# Side-chain changes in a nanobody against a clostridial YlxR domain protein

An arginine set between two methionines on a β-strand is the most distinctive residue of this site, placing a positive charge beside nonpolar surface. The target, a YlxR domain-containing protein from Clostridia, leads into that strand through a lysine-rich N-terminal tail. The binder is a 121-residue nanobody, numbered sequentially rather than by an antibody scheme. All structures and binding effects come from computational prediction, not measurement.

Target sequence: MKAKKVPMRMCLGCQEMKPKKELLRIVKKAHSDDVQVDLTGKISGRGCYVCRNIDCLEKALKSKRIEKALECPLPENLVDIIRKEVVNEQ

Starting nanobody: QVQLVETGGGLVQPGGSLRLSCTASGFTFSSHAMNWVRQAPGKGLEWLSGISSDGGKTYYADSVKGRFTISRDNAKNTLYLQMNSLQPDDTAVYFCARVDSPDDPWAVDYWGQGTQVTVSS

The starting nanobody is the initial lead. Each design is made from the current lead and compared with it.

## CDR3 along the target's tail and adjoining strand

The binder with D109Y and Y110D is predicted to be a far weaker hit than the current lead. Binder D109 originally makes a main-chain hydrogen bond with target V6, while binder Y110 lies against target A3, K4 and K5. The new tyrosine rests on target P7 instead, and the new aspartate finds no stable partner. This pair alone cannot apportion the loss.

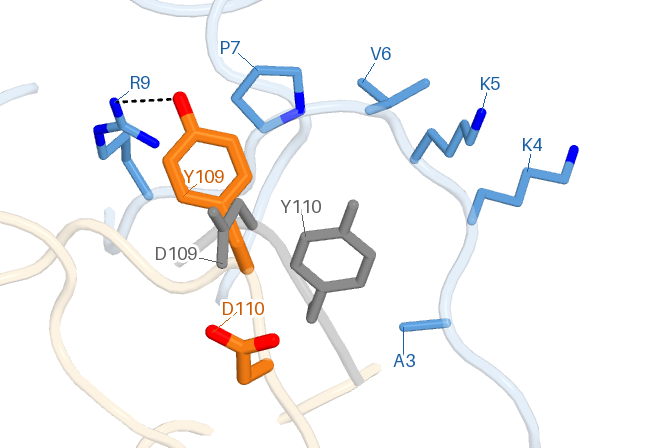
D109Y and Y110D beside target A3 through P7 and R9, with old side chains in gray, new ones in orange and target residues in blue. Throughout, dashed lines are the polar contacts of just the one model drawn; only those that persist from model to model count as bonds in the text.

The modeled complex suggests that D109Y alone greatly loosens binding. Contact with target P7 again replaces the bond to V6, and binder V2 and L4 release target A3. New contacts at target G47 and R25 do not compensate. Because the lost bond belongs to the backbone, the side chain probably acts indirectly, by altering how the chains align.

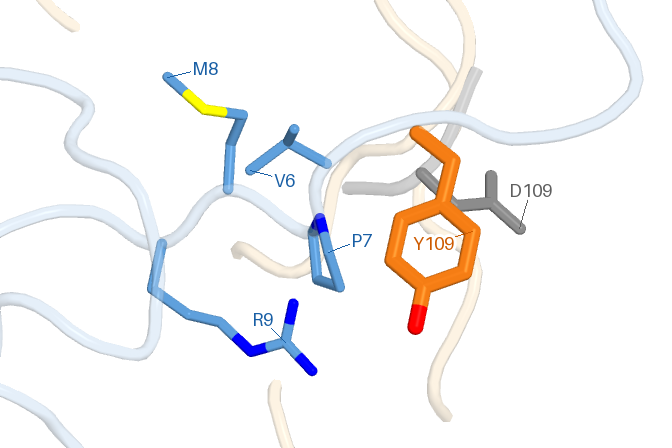
D109Y beside target V6, P7, M8 and R9.

Y110D alone is predicted to make the nanobody bind far worse. Contact with target A3, K4 and K5 disappears, the binder shifts, and its V37 leaves target M17. Although an acid might seem suited to lysines, the tail appears to need the broad packing surface that tyrosine provides.

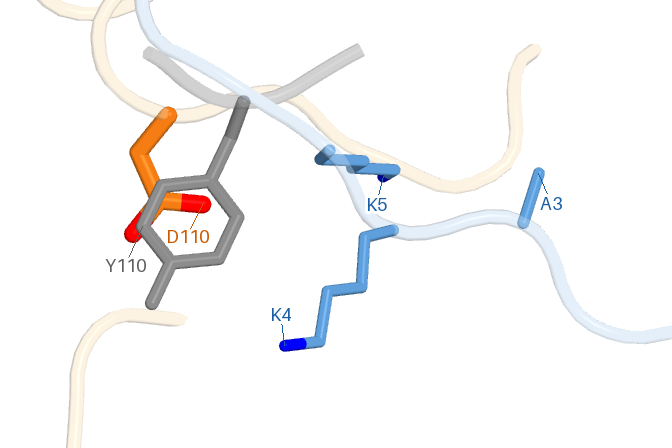
Y110D beside target A3, K4 and K5.

For Y110P, the computed binding outlook is strongly negative. The binder cannot be placed reliably, so its contacts offer no explanation. Proline removes the aromatic ring that meets the target's tail and also restricts the backbone, and either could contribute.

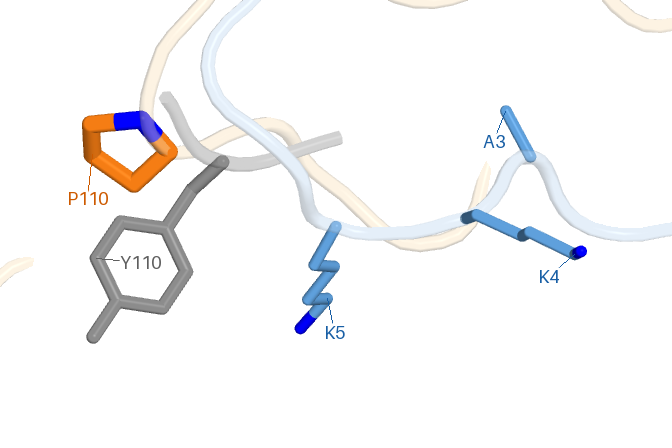
Y110P with target A3, K4 and K5.

Predicted affinity following Y110E turns out much lower. Glutamate reaches farther than aspartate, yet it holds none of the tyrosine's contacts with target A3, K4 and K5. Binder V2 and L4 also lose target A3, suggesting that the ring helps seat the tail against the framework.

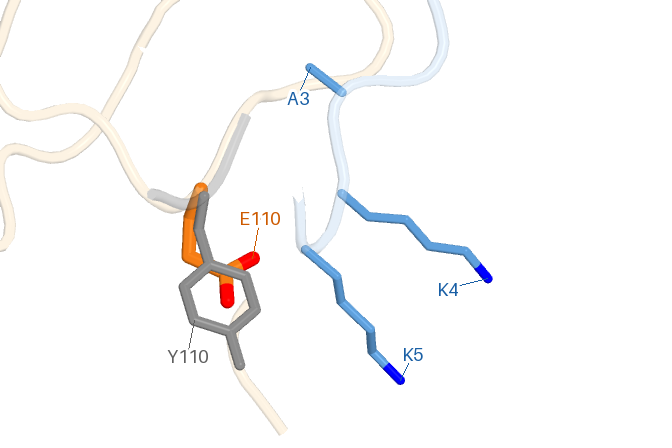
Y110E near target A3, K4 and K5.

With A107Q and V108W, modeled affinity is greatly diminished. In the current lead, A107 sits against target R9, while V108 bonds to the backbone of target M8 and touches M8 and M17. The mutant has no dependable placement. Crowding by the larger side chains is plausible, but neither mutation can be singled out.

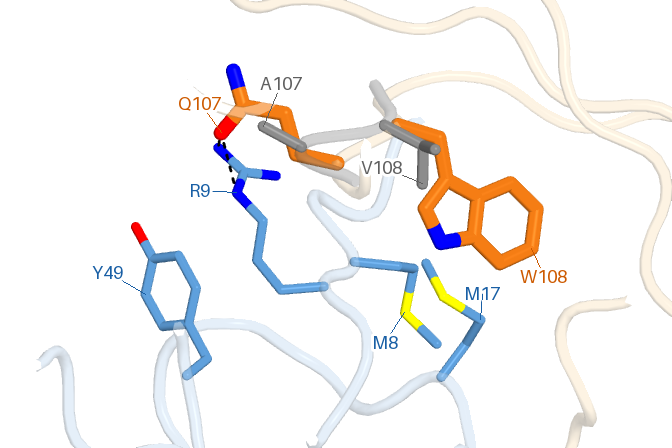
A107Q and V108W among target M8, R9, M17 and Y49.

## The middle of CDR3 and the target's arginines

The binder with P105V and Y110N is a weaker predicted hit than the current lead. Binder P105 has no persistent contact, whereas valine touches target A69 and makes a main-chain bond with target G47. Asparagine loses the tyrosine's hold on the tail, which may outweigh these gains.

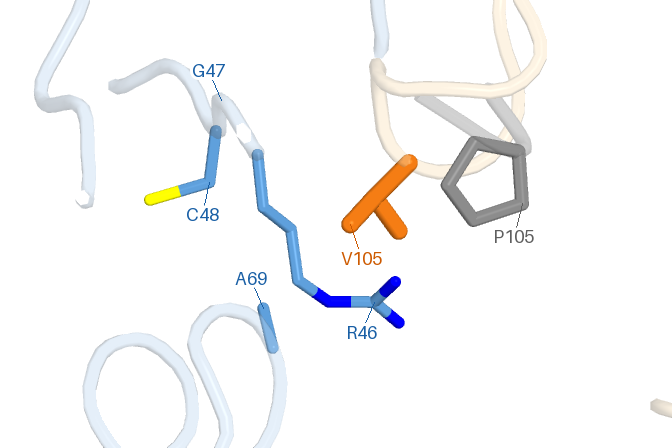
P105V beside target R46, G47, C48 and A69.

Modeling suggests that D103L with W106G leaves binding about unchanged. Binder D103 only grazes target R46, while leucine settles against G45 and R46. Glycine gives up the tryptophan's packing against target M10, and binder D100 gains a salt bridge to target R9. Gains and losses may cancel, and the pair is not adopted.

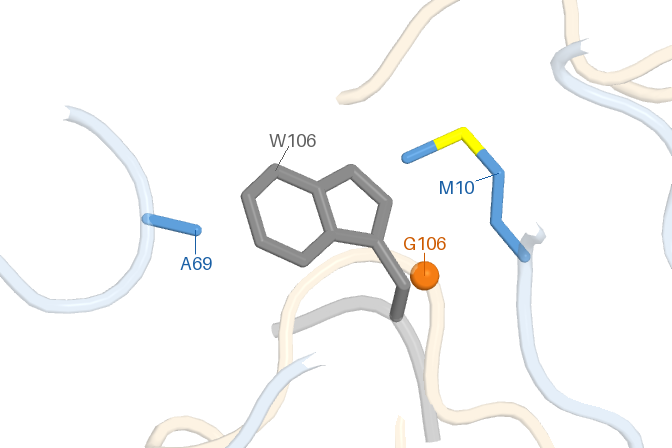
W106G with target M10 and A69.

Together, P105D and Y110D are expected to make the nanobody bind far worse. Aspartate at 105 adds a salt bridge to target R46, but position 110 lets go of the tail and the binder moves. The result resembles Y110D alone, so the added charge pair does not appear to rescue it.

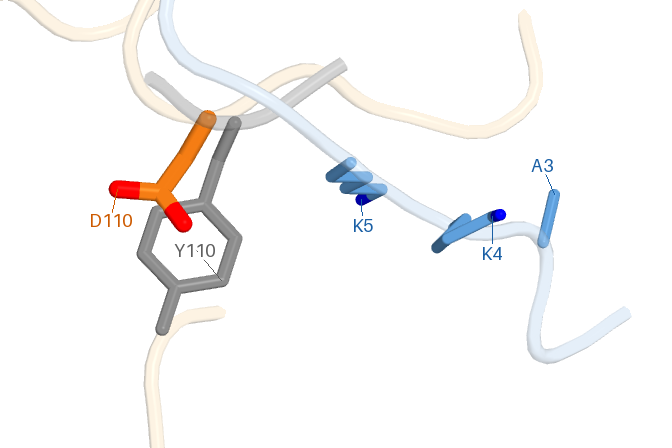
Y110D alongside target A3, K4 and K5.

The predicted binding outlook for D104E is positive. Aspartate forms a salt bridge with target R9. Glutamate keeps it, adds another with target R25, and both packs against and hydrogen-bonds to target Y49 and the G47 backbone. Binder D100 also pairs with target R9, and binder D103 bonds through its backbone to target R46. The extra methylene probably lets the same charge reach more of this basic patch. D104E is carried forward.

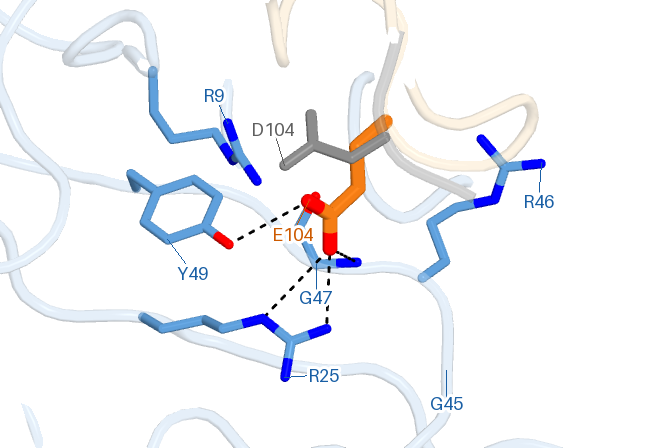
D104E among target R9, R25, G47 and Y49.

## Contacts at the tail and the methionine patch

Computed affinity following Y110R is lower than that of the current lead, which now contains E104. Arginine keeps no lasting contact with target A3, K4 or K5, and binder V2, Q3 and L4 lose their contacts with the tail, although binder F95 meets target M1. Since acidic and basic replacements both fare poorly, loss of the ring is a likelier cause than charge.

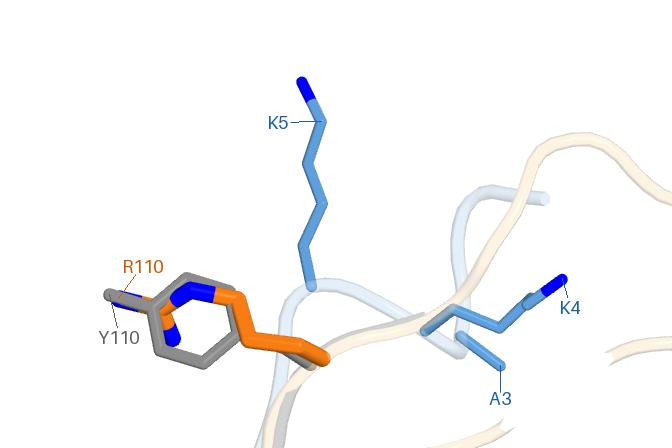
Y110R beside target A3, K4 and K5.

With E104Y and Y110D, predicted affinity falls far below that of the current lead. Tyrosine at 104 lies against target R46 and A69 and makes a main-chain bond with G47, but gives up the salt bridges to target R9 and R25. Position 110 loses the tail and the binder shifts. Because Y110D is already damaging in the starting nanobody, the cost of E104Y remains unresolved.

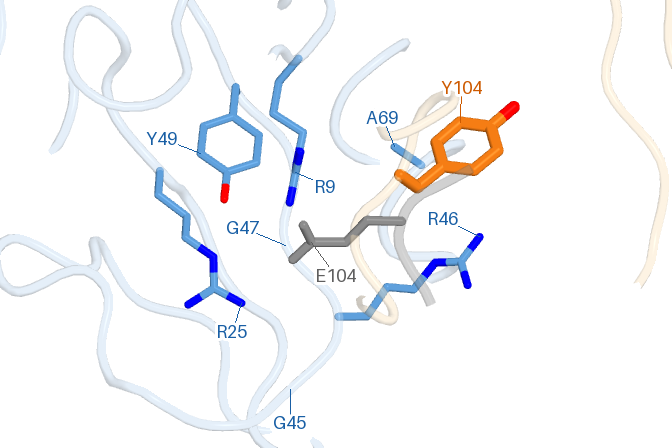
E104Y among target R9, R25, R46, G47, Y49 and A69.

The binder with W106F and V108M is modeled as a weaker hit. In the current lead, W106 touches target M10 and A69, and phenylalanine retains only M10. Methionine at 108 keeps the backbone bond to target M8 and the contact with M17, but no longer packs against M8. Binder L45 and W47 lose target M8 and M17, respectively, suggesting that shape matters here as well as hydrophobicity.

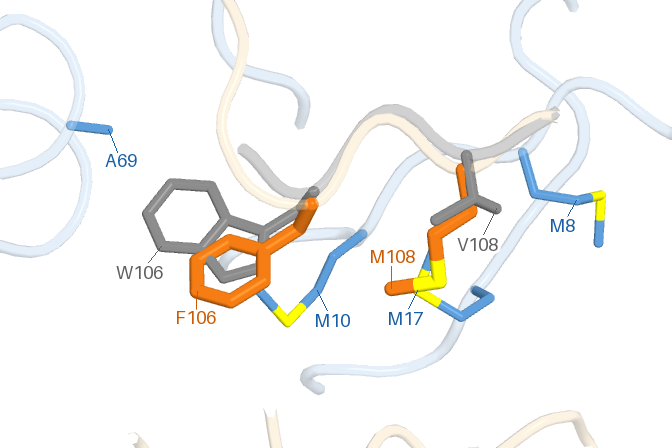
W106F and V108M near target M8, M10, M17 and A69.

The modeled complex suggests that D109Q with Y110I sharply loosens binding. Glutamine leans on target K5 and P7 in place of the main-chain bond to V6. Isoleucine, though nonpolar, does not reproduce the tyrosine's contacts with the tail. A branched side chain may be a poor substitute for a flat ring, but the two effects are not separated.

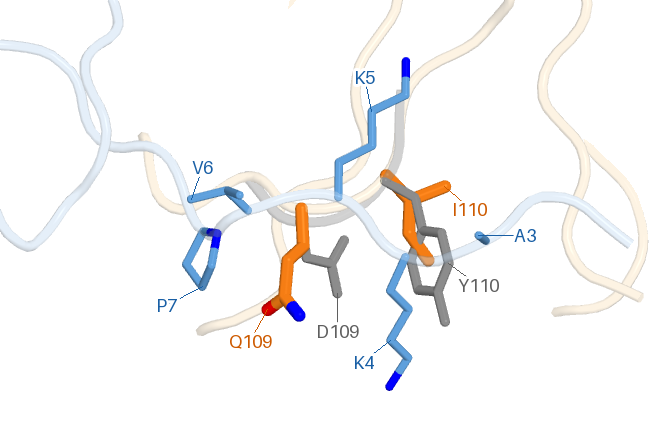
D109Q and Y110I along target A3 through P7.

V108T is predicted to make the nanobody bind worse. Threonine preserves the main-chain bond to target M8 and the contact with M17, and adds a hydrogen bond to the M8 backbone. However, it loses valine's packing against M8, and binder L45 stops packing against both methionines. The two side chains are similar in size, so the hydroxyl probably disturbs a nonpolar cluster.

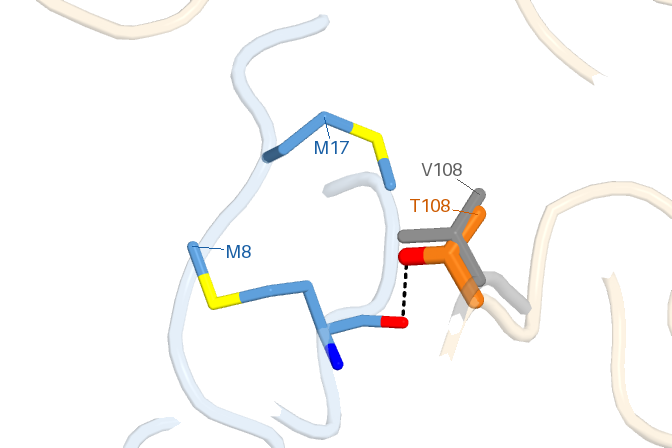
V108T beside target M8 and M17.

## CDR3 across the site, and CDR1

For D103E with D109Y, the computed outlook is strongly negative. Glutamate at 103 touches target G45 instead of bonding to R46, and tyrosine again trades the bond with target V6 for contact with P7. Binder D100 also loses its salt bridge to target R9. The earlier result for D109Y suggests that it could account for much of the decline.

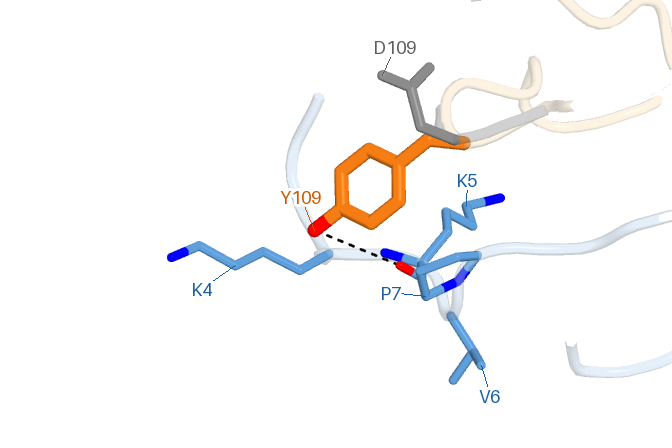
D109Y with target K4, K5, V6 and P7.

Predicted affinity following D103L and A107S turns out higher. Leucine keeps the backbone hydrogen bond to target R46 and adds packing against G45 and R46. Serine stays against target R9, as alanine does, and also hydrogen-bonds to it. Binder W106 gains a main-chain bond with target M10, although binder E104 loses its bridge to target R9. Added nonpolar surface and a small polar group may both help, and the mutations are carried forward together.

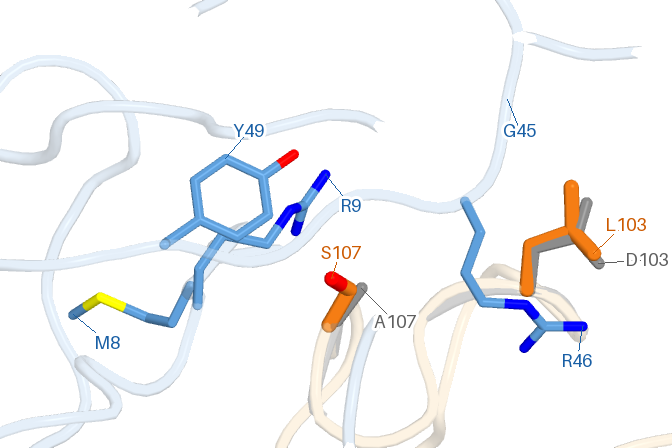
D103L and A107S among target M8, R9, G45, R46 and Y49.

With A33G and W106G, modeled affinity improves over the current lead. Position 33, in CDR1, has no persistent target contact before or after. Glycine at 106 only brushes the target, giving up the bond to M10 and the packing against M10 and A69. Elsewhere, binder L45 regains target M8, binder D100 rests against target R9, and binder L103 moves its backbone bond from target R46 to G47. Binder S107 loses its hydrogen bond to target R9. A more flexible loop may settle better, but the contacts do not clearly explain the gain. Both mutations are kept.

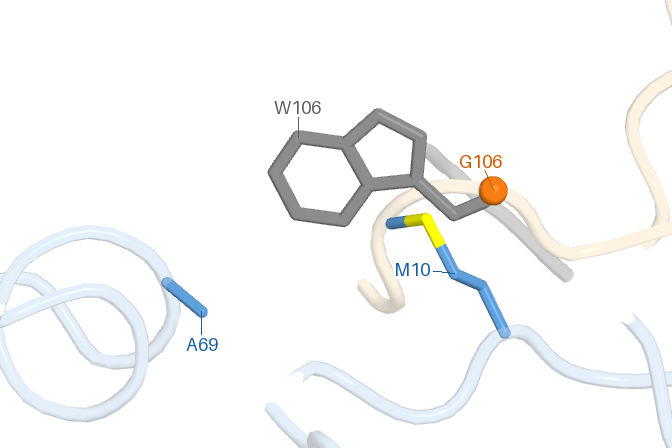
W106G beside target M10 and A69.

The binder with P105N and Y110D is predicted to be a far weaker hit. In the current lead, P105 rests against target A69 and Y110 covers target A3, K4 and K5. The mutant's placement is too uncertain to interpret, although the outcome agrees with the other designs containing Y110D.

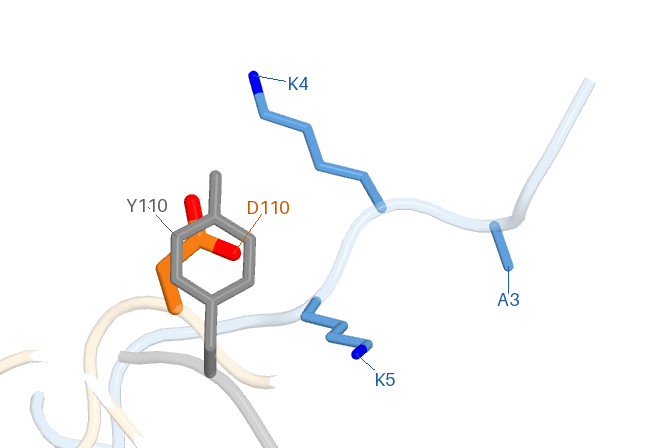
Y110D near target A3, K4 and K5.

## The interface as a whole

The best design carries A33G, D103L, D104E, W106G and A107S. It is predicted to bind far better than the starting nanobody, and its interface is modeled with confidence.

Final sequence: QVQLVETGGGLVQPGGSLRLSCTASGFTFSSHGMNWVRQAPGKGLEWLSGISSDGGKTYYADSVKGRFTISRDNAKNTLYLQMNSLQPDDTAVYFCARVDSPLEPGSVDYWGQGTQVTVSS

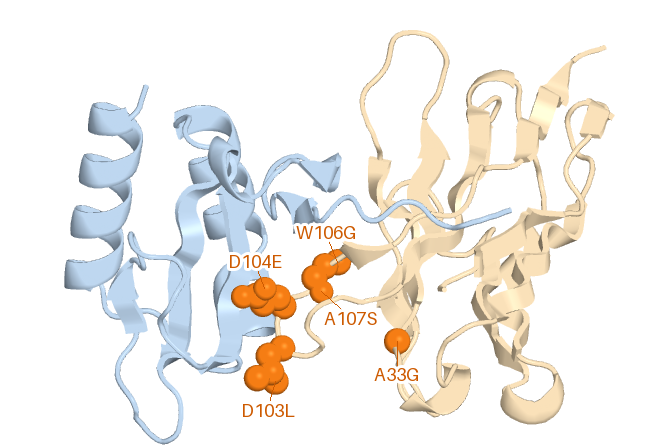
The final complex, with the target in pale blue, the binder in pale orange and side chains that differ from the start as orange spheres.

The predictions favor a binder that holds the target's tail and adjoining strand through main-chain bonds from binder V2, V108, D109 and W111, with a tyrosine at 110 against target A3, K4 and K5. At target M8, M10 and M17, they favor nonpolar partners: a compact valine at 108, supported by framework V37, L45, W47 and W111.

At the basic patch, they favor glutamate at 104, which in the final model reaches target R9, R25 and Y49. Binder D100 and D62 add salt bridges to target R9 and R65, respectively. Leucine at 103 with a small serine at 107 is favored as a pair, as are glycines at 33 and 106 in that background.

The predictions argue against tyrosine at 109, threonine at 108, and enlarging 107 and 108 together. They also disfavor every design that replaces Y110, although other aromatic residues there remain untested. In these models, new contacts elsewhere never make up for losing the tyrosine's hold on the tail.